Mutating a minibinder against a DUF3572 protein

The target was the DUF3572 domain-containing protein from Jannaschia.

Target sequence: MKQDDAEVIALNALAWIAGADLLDTFQSSTGVDRDTIRQAAQDPELLGAVLDFVMMDDDWVQGVCRAQSLRHETFLAARAALPGGQSPHWT

Starting binder sequence: QENLAELVEEMLEDLRELLEEARRSPGVSETKFQKAIALAKVIGKLIKEIEDEEARERFEREFERMEEETEELAKEIREAREARRRRQ

Predicted starting complex, target first:
Amino acid sequence: MKQDDAEVIALNALAWIAGADLLDTFQSSTGVDRDTIRQAAQDPELLGAVLDFVMMDDDWVQGVCRAQSLRHETFLAARAALPGGQSPHWT
Amino acid sequence: QENLAELVEEMLEDLRELLEEARRSPGVSETKFQKAIALAKVIGKLIKEIEDEEARERFEREFERMEEETEELAKEIREAREARRRRQ
């Protein structure tokens, strides 16, 4: 999966977060304020953080995947294609 | 709420810029267009959270105009892709 394709998936996930009333939770969890939300729309590292947030809850992952007609494997591939997508066990 | 209105204003400018970039490239990256669609979805959700009715209605009108421009660009992209295919 190309990084540009993963960015689209992550940006749609951000739209899902907004529609699910989870923006305040996202900001509290990640430390991303409102100005940074604008920057996240244009920054692959911040888009990766969007997917990391979604992965905190399996129901959120299912909601994002359903909204975009994605398989779970495709969602995970999108995370891997964005900066910081390597396994947490690797440095 | 004032910070939310400022955010929406700035993101609408970002959307306009992204749409112009997509239009300027005749071999238009479908990915840039898909990013514009996704960004528009974020903006639309944020507009709904604005409590000031006058500000919300103003942004909704501007957003509707940009949605029309996005649909026009989608048609242009399809036509450009078909024209390229015919020459190959």

All structures and effects on binding described here came from prediction, and none was measured in a laboratory.

L4R+L39E+L46A scored below the starting design, which remained the baseline. The binder's first helix gained a salt bridge from R4 to target D24. On its second helix, A46 lost leucine's faint contact with target L23, and E39 put a charge beside target A41. Removing these hydrophobic side chains may have cost more than the salt bridge returned.

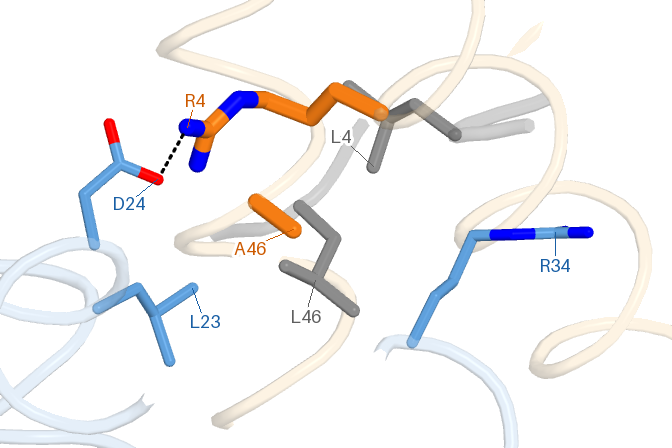
L4R and L46A near target L23, D24 and R34, with old side chains gray, new ones orange and target residues blue. In every panel, a dashed line is a polar contact in that particular model; the text goes by what most predictions agree on, which may be fewer bonds.

A38Y+V42L was expected to be a much weaker binder than the baseline. Y38 still met target L11, and L42 added L11 to valine's partners, target L14 and A15. However, the binder shifted, and its second helix lost contacts with target D4, E7 and V8. The larger pair probably did not fit this hydrophobic patch in the original pose.

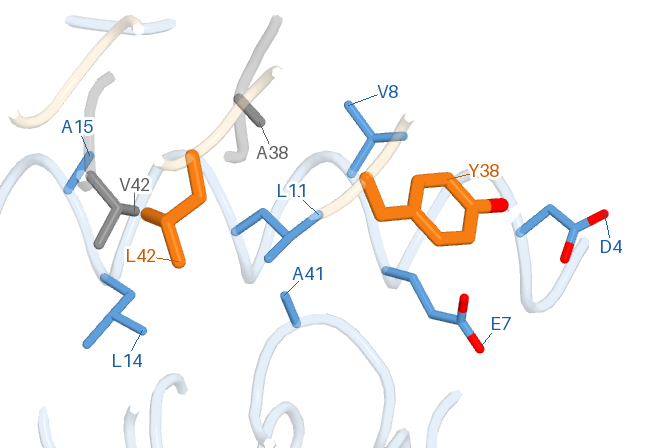
A38Y and V42L with target L11, L14, A15 and nearby residues.

N3S+L7W+V42I scored above the baseline and replaced it. In the first helix, L7 had rested against target R34 and R38, and the broad ring of W7 reached L23 and I37 as well. I42 kept valine's contacts with target L14 and A15, while S3 only grazed target R34. Wider hydrophobic coverage by tryptophan was a plausible explanation, though the mutations were not separated.

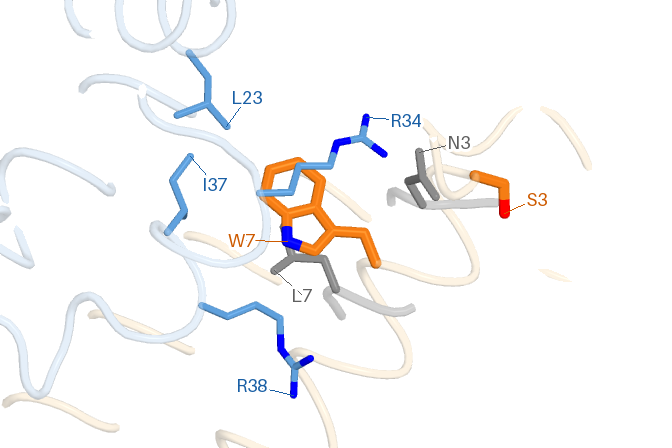
L7W and N3S with target L23, R34, I37 and R38.

E10R+K35Q+L39D fell far below the new baseline. Binder E10 had formed a salt bridge with target R38, whereas R10 paired with target D35 and brought a positive charge close to R38. Q35 hydrogen-bonded to the target's R38 backbone but gave up lysine's salt bridge to E7 and contact with L11. D39 hardly engaged the target. Losing both original charge pairs likely outweighed the new bonds.

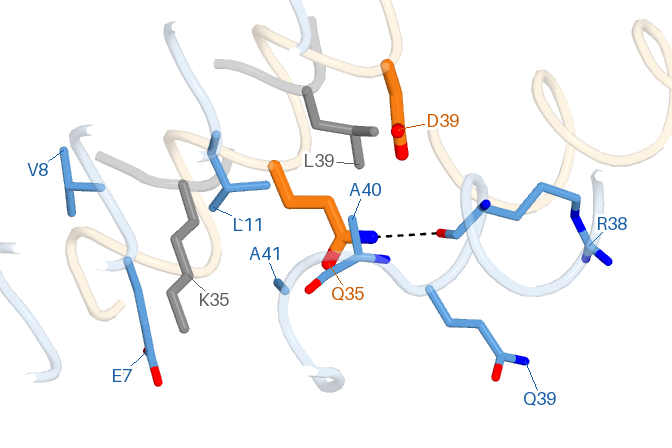
K35Q and L39D with target E7, L11, R38, A41 and their neighbors.

D14H+K35S+K45L was also expected to bind much more weakly. Binder D14 had paired with target R38, K35 had paired with target E7, and K45 had lain over target A18 and G19. The mutant could not be placed reliably on the target, so its contacts were unknown. Removing salt bridges from both helices at once was a possible cause.

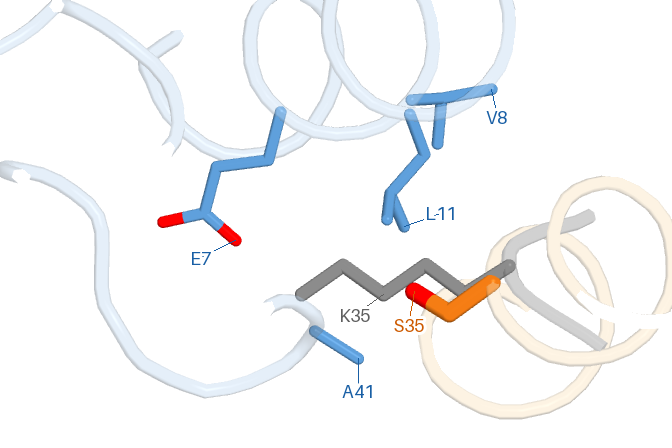
K35S with target E7, V8, L11 and A41.

Q1P+E10D+D14A scored far below the baseline. Both acids had formed salt bridges with target R38. The shorter D10 lost its bridge while staying near the negative target D35, and A14 had no charge to offer. P1 made only glancing contacts. Binder E6 picked up a salt bridge to target R34, but that apparently could not replace the hold on R38.

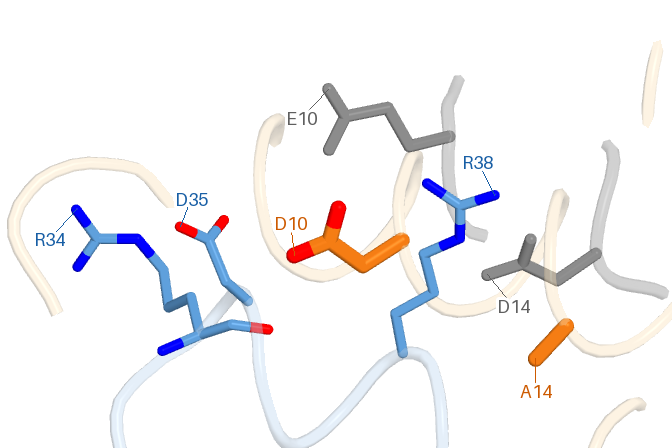
E10D and D14A with target R34, D35 and R38.

E2M+A22I+Q34K+E71K was expected to be a stronger binder and became the baseline. In the N-terminal loop, M2 kept the backbone hydrogen bond to target R34, added packing against it, and removed an acid from beside target D35. Binder W7 gained a hydrogen bond to the R34 backbone. K34 touched target V8 as glutamine had, while I22 and K71 lay outside the interface. Relief of charge repulsion may have helped, although no mutation could be credited alone.

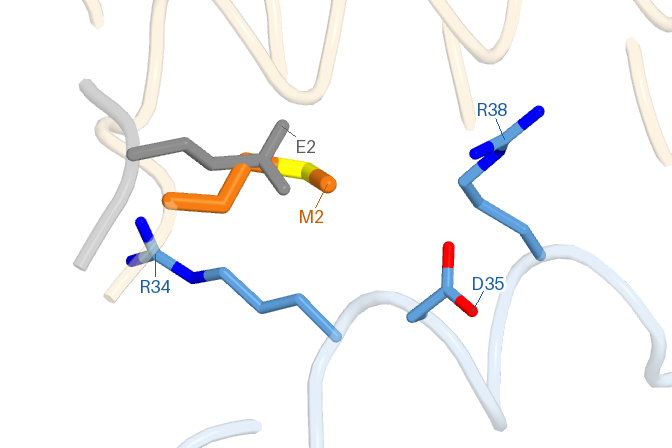
E2M with target R34, D35 and R38.

L4I+T31F+K34Y+I42L came in far below that baseline. I4 pressed more closely on target R34, and F31 extended threonine's contact with target D4 to D5 and V8. Y34 and L42 kept their predecessors' partners. Meanwhile, binder M2 lost its backbone hydrogen bond and W7 lost target L23. The added bulk or altered branching may have unsettled the fit, and leucine at position 42 had now appeared in two large drops.

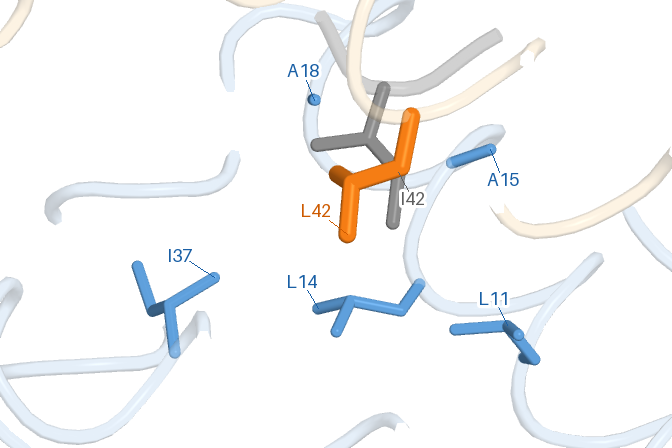
I42L with target L11, L14, A15, A18 and I37.

S3H+L4Y+A38G was expected to be a weaker binder. Binder A38 had fitted against target L11 and N12, which glycine only brushed. H3 and Y4 offered little contact, and the hydrogen bonds from binder M2 and W7 to target R34 disappeared. Glycine removes a methyl group and tends to destabilize helices, either of which could have contributed.

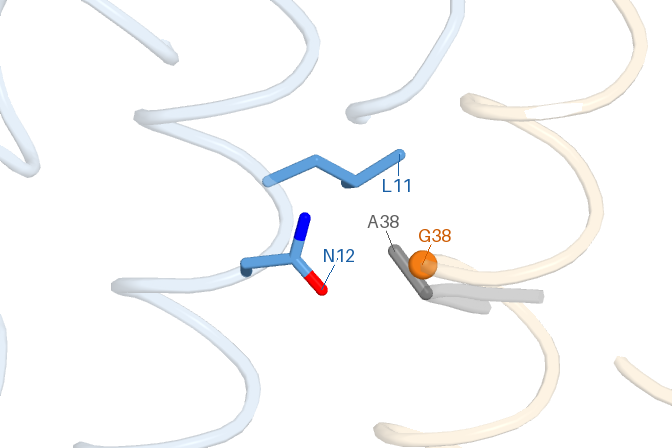
A38G with target L11 and N12.

E10Q+L46S also scored below the baseline. Q10 stayed against target R38, but a neutral hydrogen bond replaced the salt bridge. S46 lost leucine's light contact with target L23, and binder W7 lost that residue too. Both the missing charge and the thinner cover over L23 could have mattered.

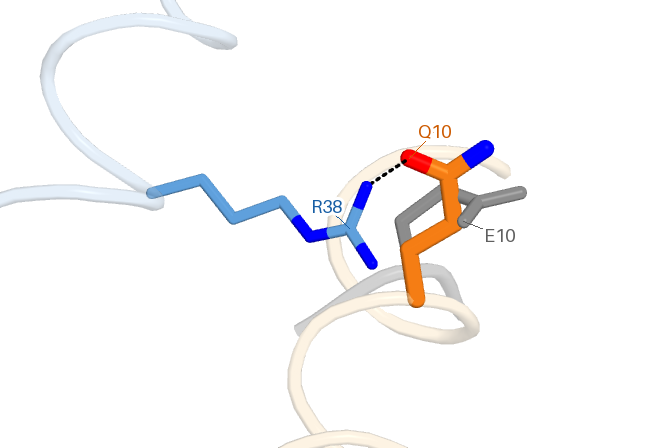
E10Q with target R38.

V28E+T31I scored above the baseline and was carried forward. On the second helix, I31 kept threonine's contact with target D4 and added V8, a suitable hydrophobic partner. Loop position 28 stayed clear of the target as either valine or glutamate. The new packing was the most visible explanation, though an indirect effect of E28 remained possible.

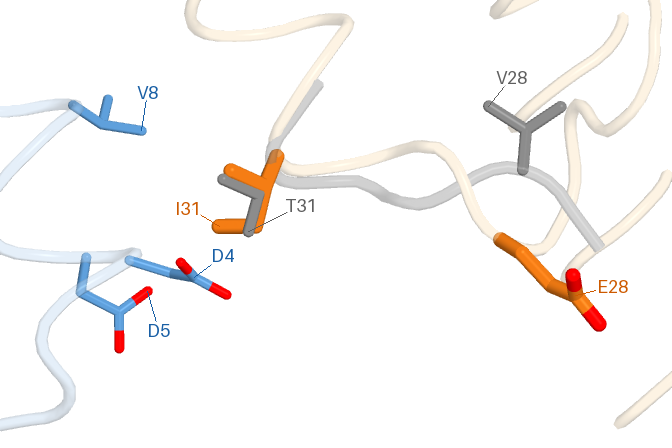
T31I and V28E with target D4, D5 and V8.

M2A+L39H+K41H was expected to be a far weaker binder. A2 retained the backbone hydrogen bond to target R34 but lost methionine's packing. Binder L39, which in this baseline lay against target L11, became a histidine with only loose contacts. H41 gave up lysine's hydrogen bond to target N12 and its close fit against A15. These losses probably added up.

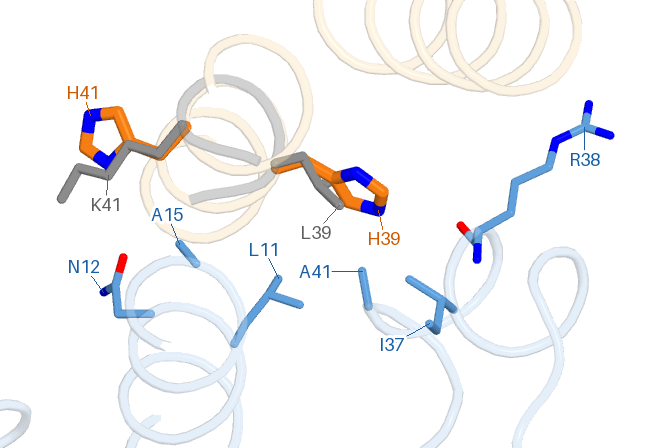
L39H and K41H with target L11, N12, A15, I37, R38 and A41.

W7F+K45N+R81V scored about level with the baseline, which was kept. F7 preserved packing against target R34, I37 and R38 but lacked tryptophan's hydrogen bond and its reach to L23. N45 stayed over target A18 and G19, exchanging the salt bridge that lysine now made with D21 for a hydrogen bond to the A15 backbone. V81, on the third helix, was away from the target. The smaller ring and the polar exchange seemed tolerable together.

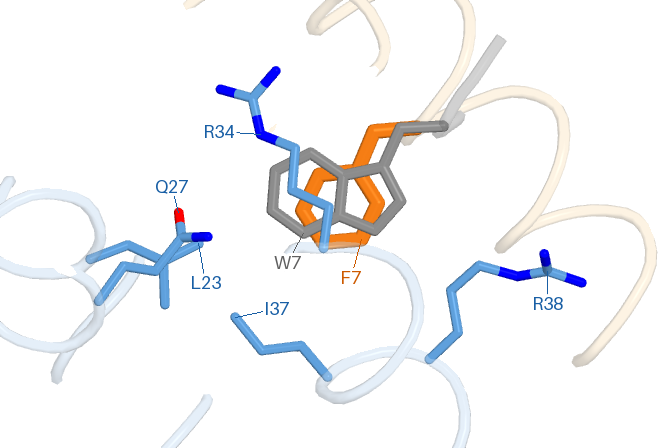
W7F with target L23, Q27, R34, I37 and R38.

K45N+I47V scored below the baseline. N45 made the same exchange of bonds, and position 47 had no lasting target contact before or after. Binder L39 lost target L11, and binder K41 lost target A15. Since K45N had also appeared in a level design, the smaller V47 may have loosened the binder's own packing, but the contacts did not settle the cause.

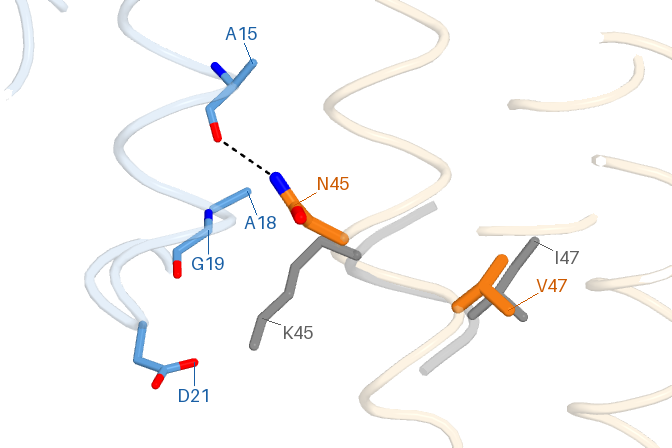
K45N and I47V with target A15, A18, G19 and D21.

E10D+A38F+I42M+L46Y was expected to bind far more weakly. D10 again lacked the salt bridge to target R38. F38 spread onto target L14 and A15, formerly covered by I42, while M42 met A18 instead and Y46 lay against A18 and L23. Binder K35 lost its salt bridge to target E7. As with tyrosine earlier, a ring at position 38 may have crowded the second helix.

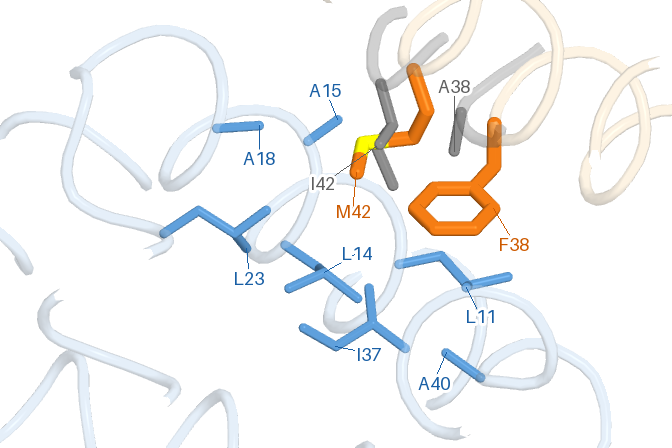
A38F and I42M with target L11, L14, A15, A18 and surrounding residues.

W7F+K45N+T70L+R87A scored about the same as the baseline and was not adopted. F7 again covered target R34, I37 and R38, and N45 again bonded to the target's A15 backbone. Neither third-helix mutation reached the target. The repeat suggested that tryptophan's hydrogen bond and the salt bridge to target D21 were dispensable in this combination.

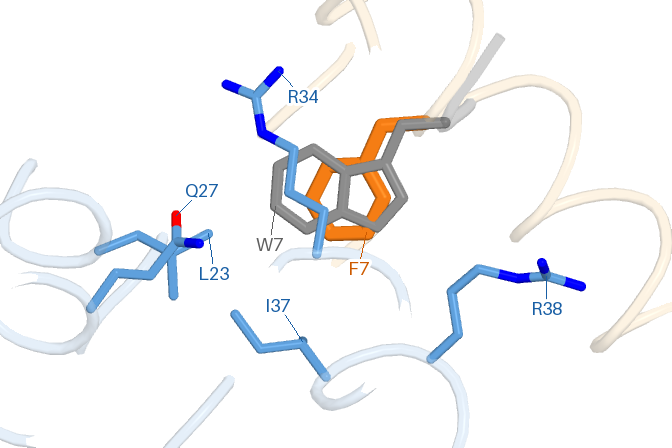
W7F beside target L23, Q27, R34, I37 and R38.

E10A+D14F was expected to be a weaker binder. Both salt bridges to target R38 vanished and the binder moved, bringing A10 against target I37 and F14 against target L11, A40 and A41. Binder W7 lost its hold on target R34. The new hydrophobic contacts apparently did not compensate for the acids that had helped position the first helix.

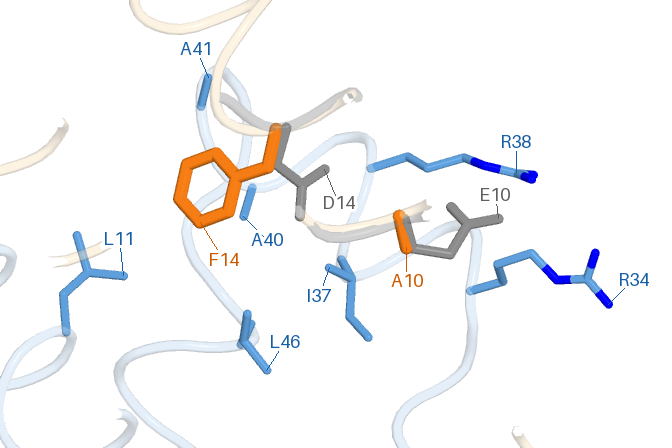
D14F and E10A with target L11, I37, R38, A40, A41 and nearby residues, the old binder overlaid on the new pose.

The best design overall was the baseline established by V28E+T31I. It carried E2M+N3S+L7W+A22I+V28E+T31I+Q34K+V42I+E71K, scored far above the start, and had a confidently predicted interface.

Final binder sequence: QMSLAEWVEEMLEDLRELLEEIRRSPGESEIKFKKAIALAKIIGKLIKEIEDEEARERFEREFERMEEETKELAKEIREAREARRRRQ

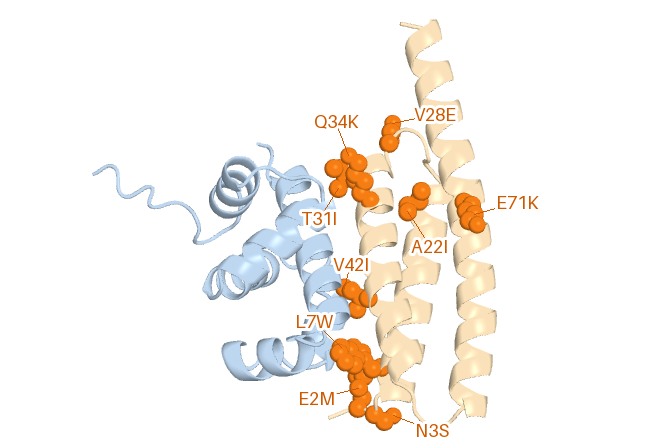
The final complex, with the target pale blue, the binder pale orange and side chains that differed from the start as orange spheres.

The predictions favored a binder that held this target with two helices, although the combined mutations left each position's role an inference. On the first helix, they favored an aromatic residue at position 7 against target R34, I37 and R38, with E10 and D14 both pairing with R38. Every design that changed either acid scored lower. In the preceding loop, methionine at position 2 appeared to suit target R34 while avoiding a negative charge near D35.

On the second helix, they favored closely fitting nonpolar side chains: I31 at target V8, A38 and L39 at target L11, and I42 at target L14 and A15. Around these, binder K35 supplied a salt bridge to target E7 and binder K41 a hydrogen bond to target N12, while position 45 accepted asparagine alongside F7. The predictions disfavored designs with aromatic rings or glycine at position 38, leucine or methionine at 42, charged or polar residues at 39, or replacements for K35 or L46.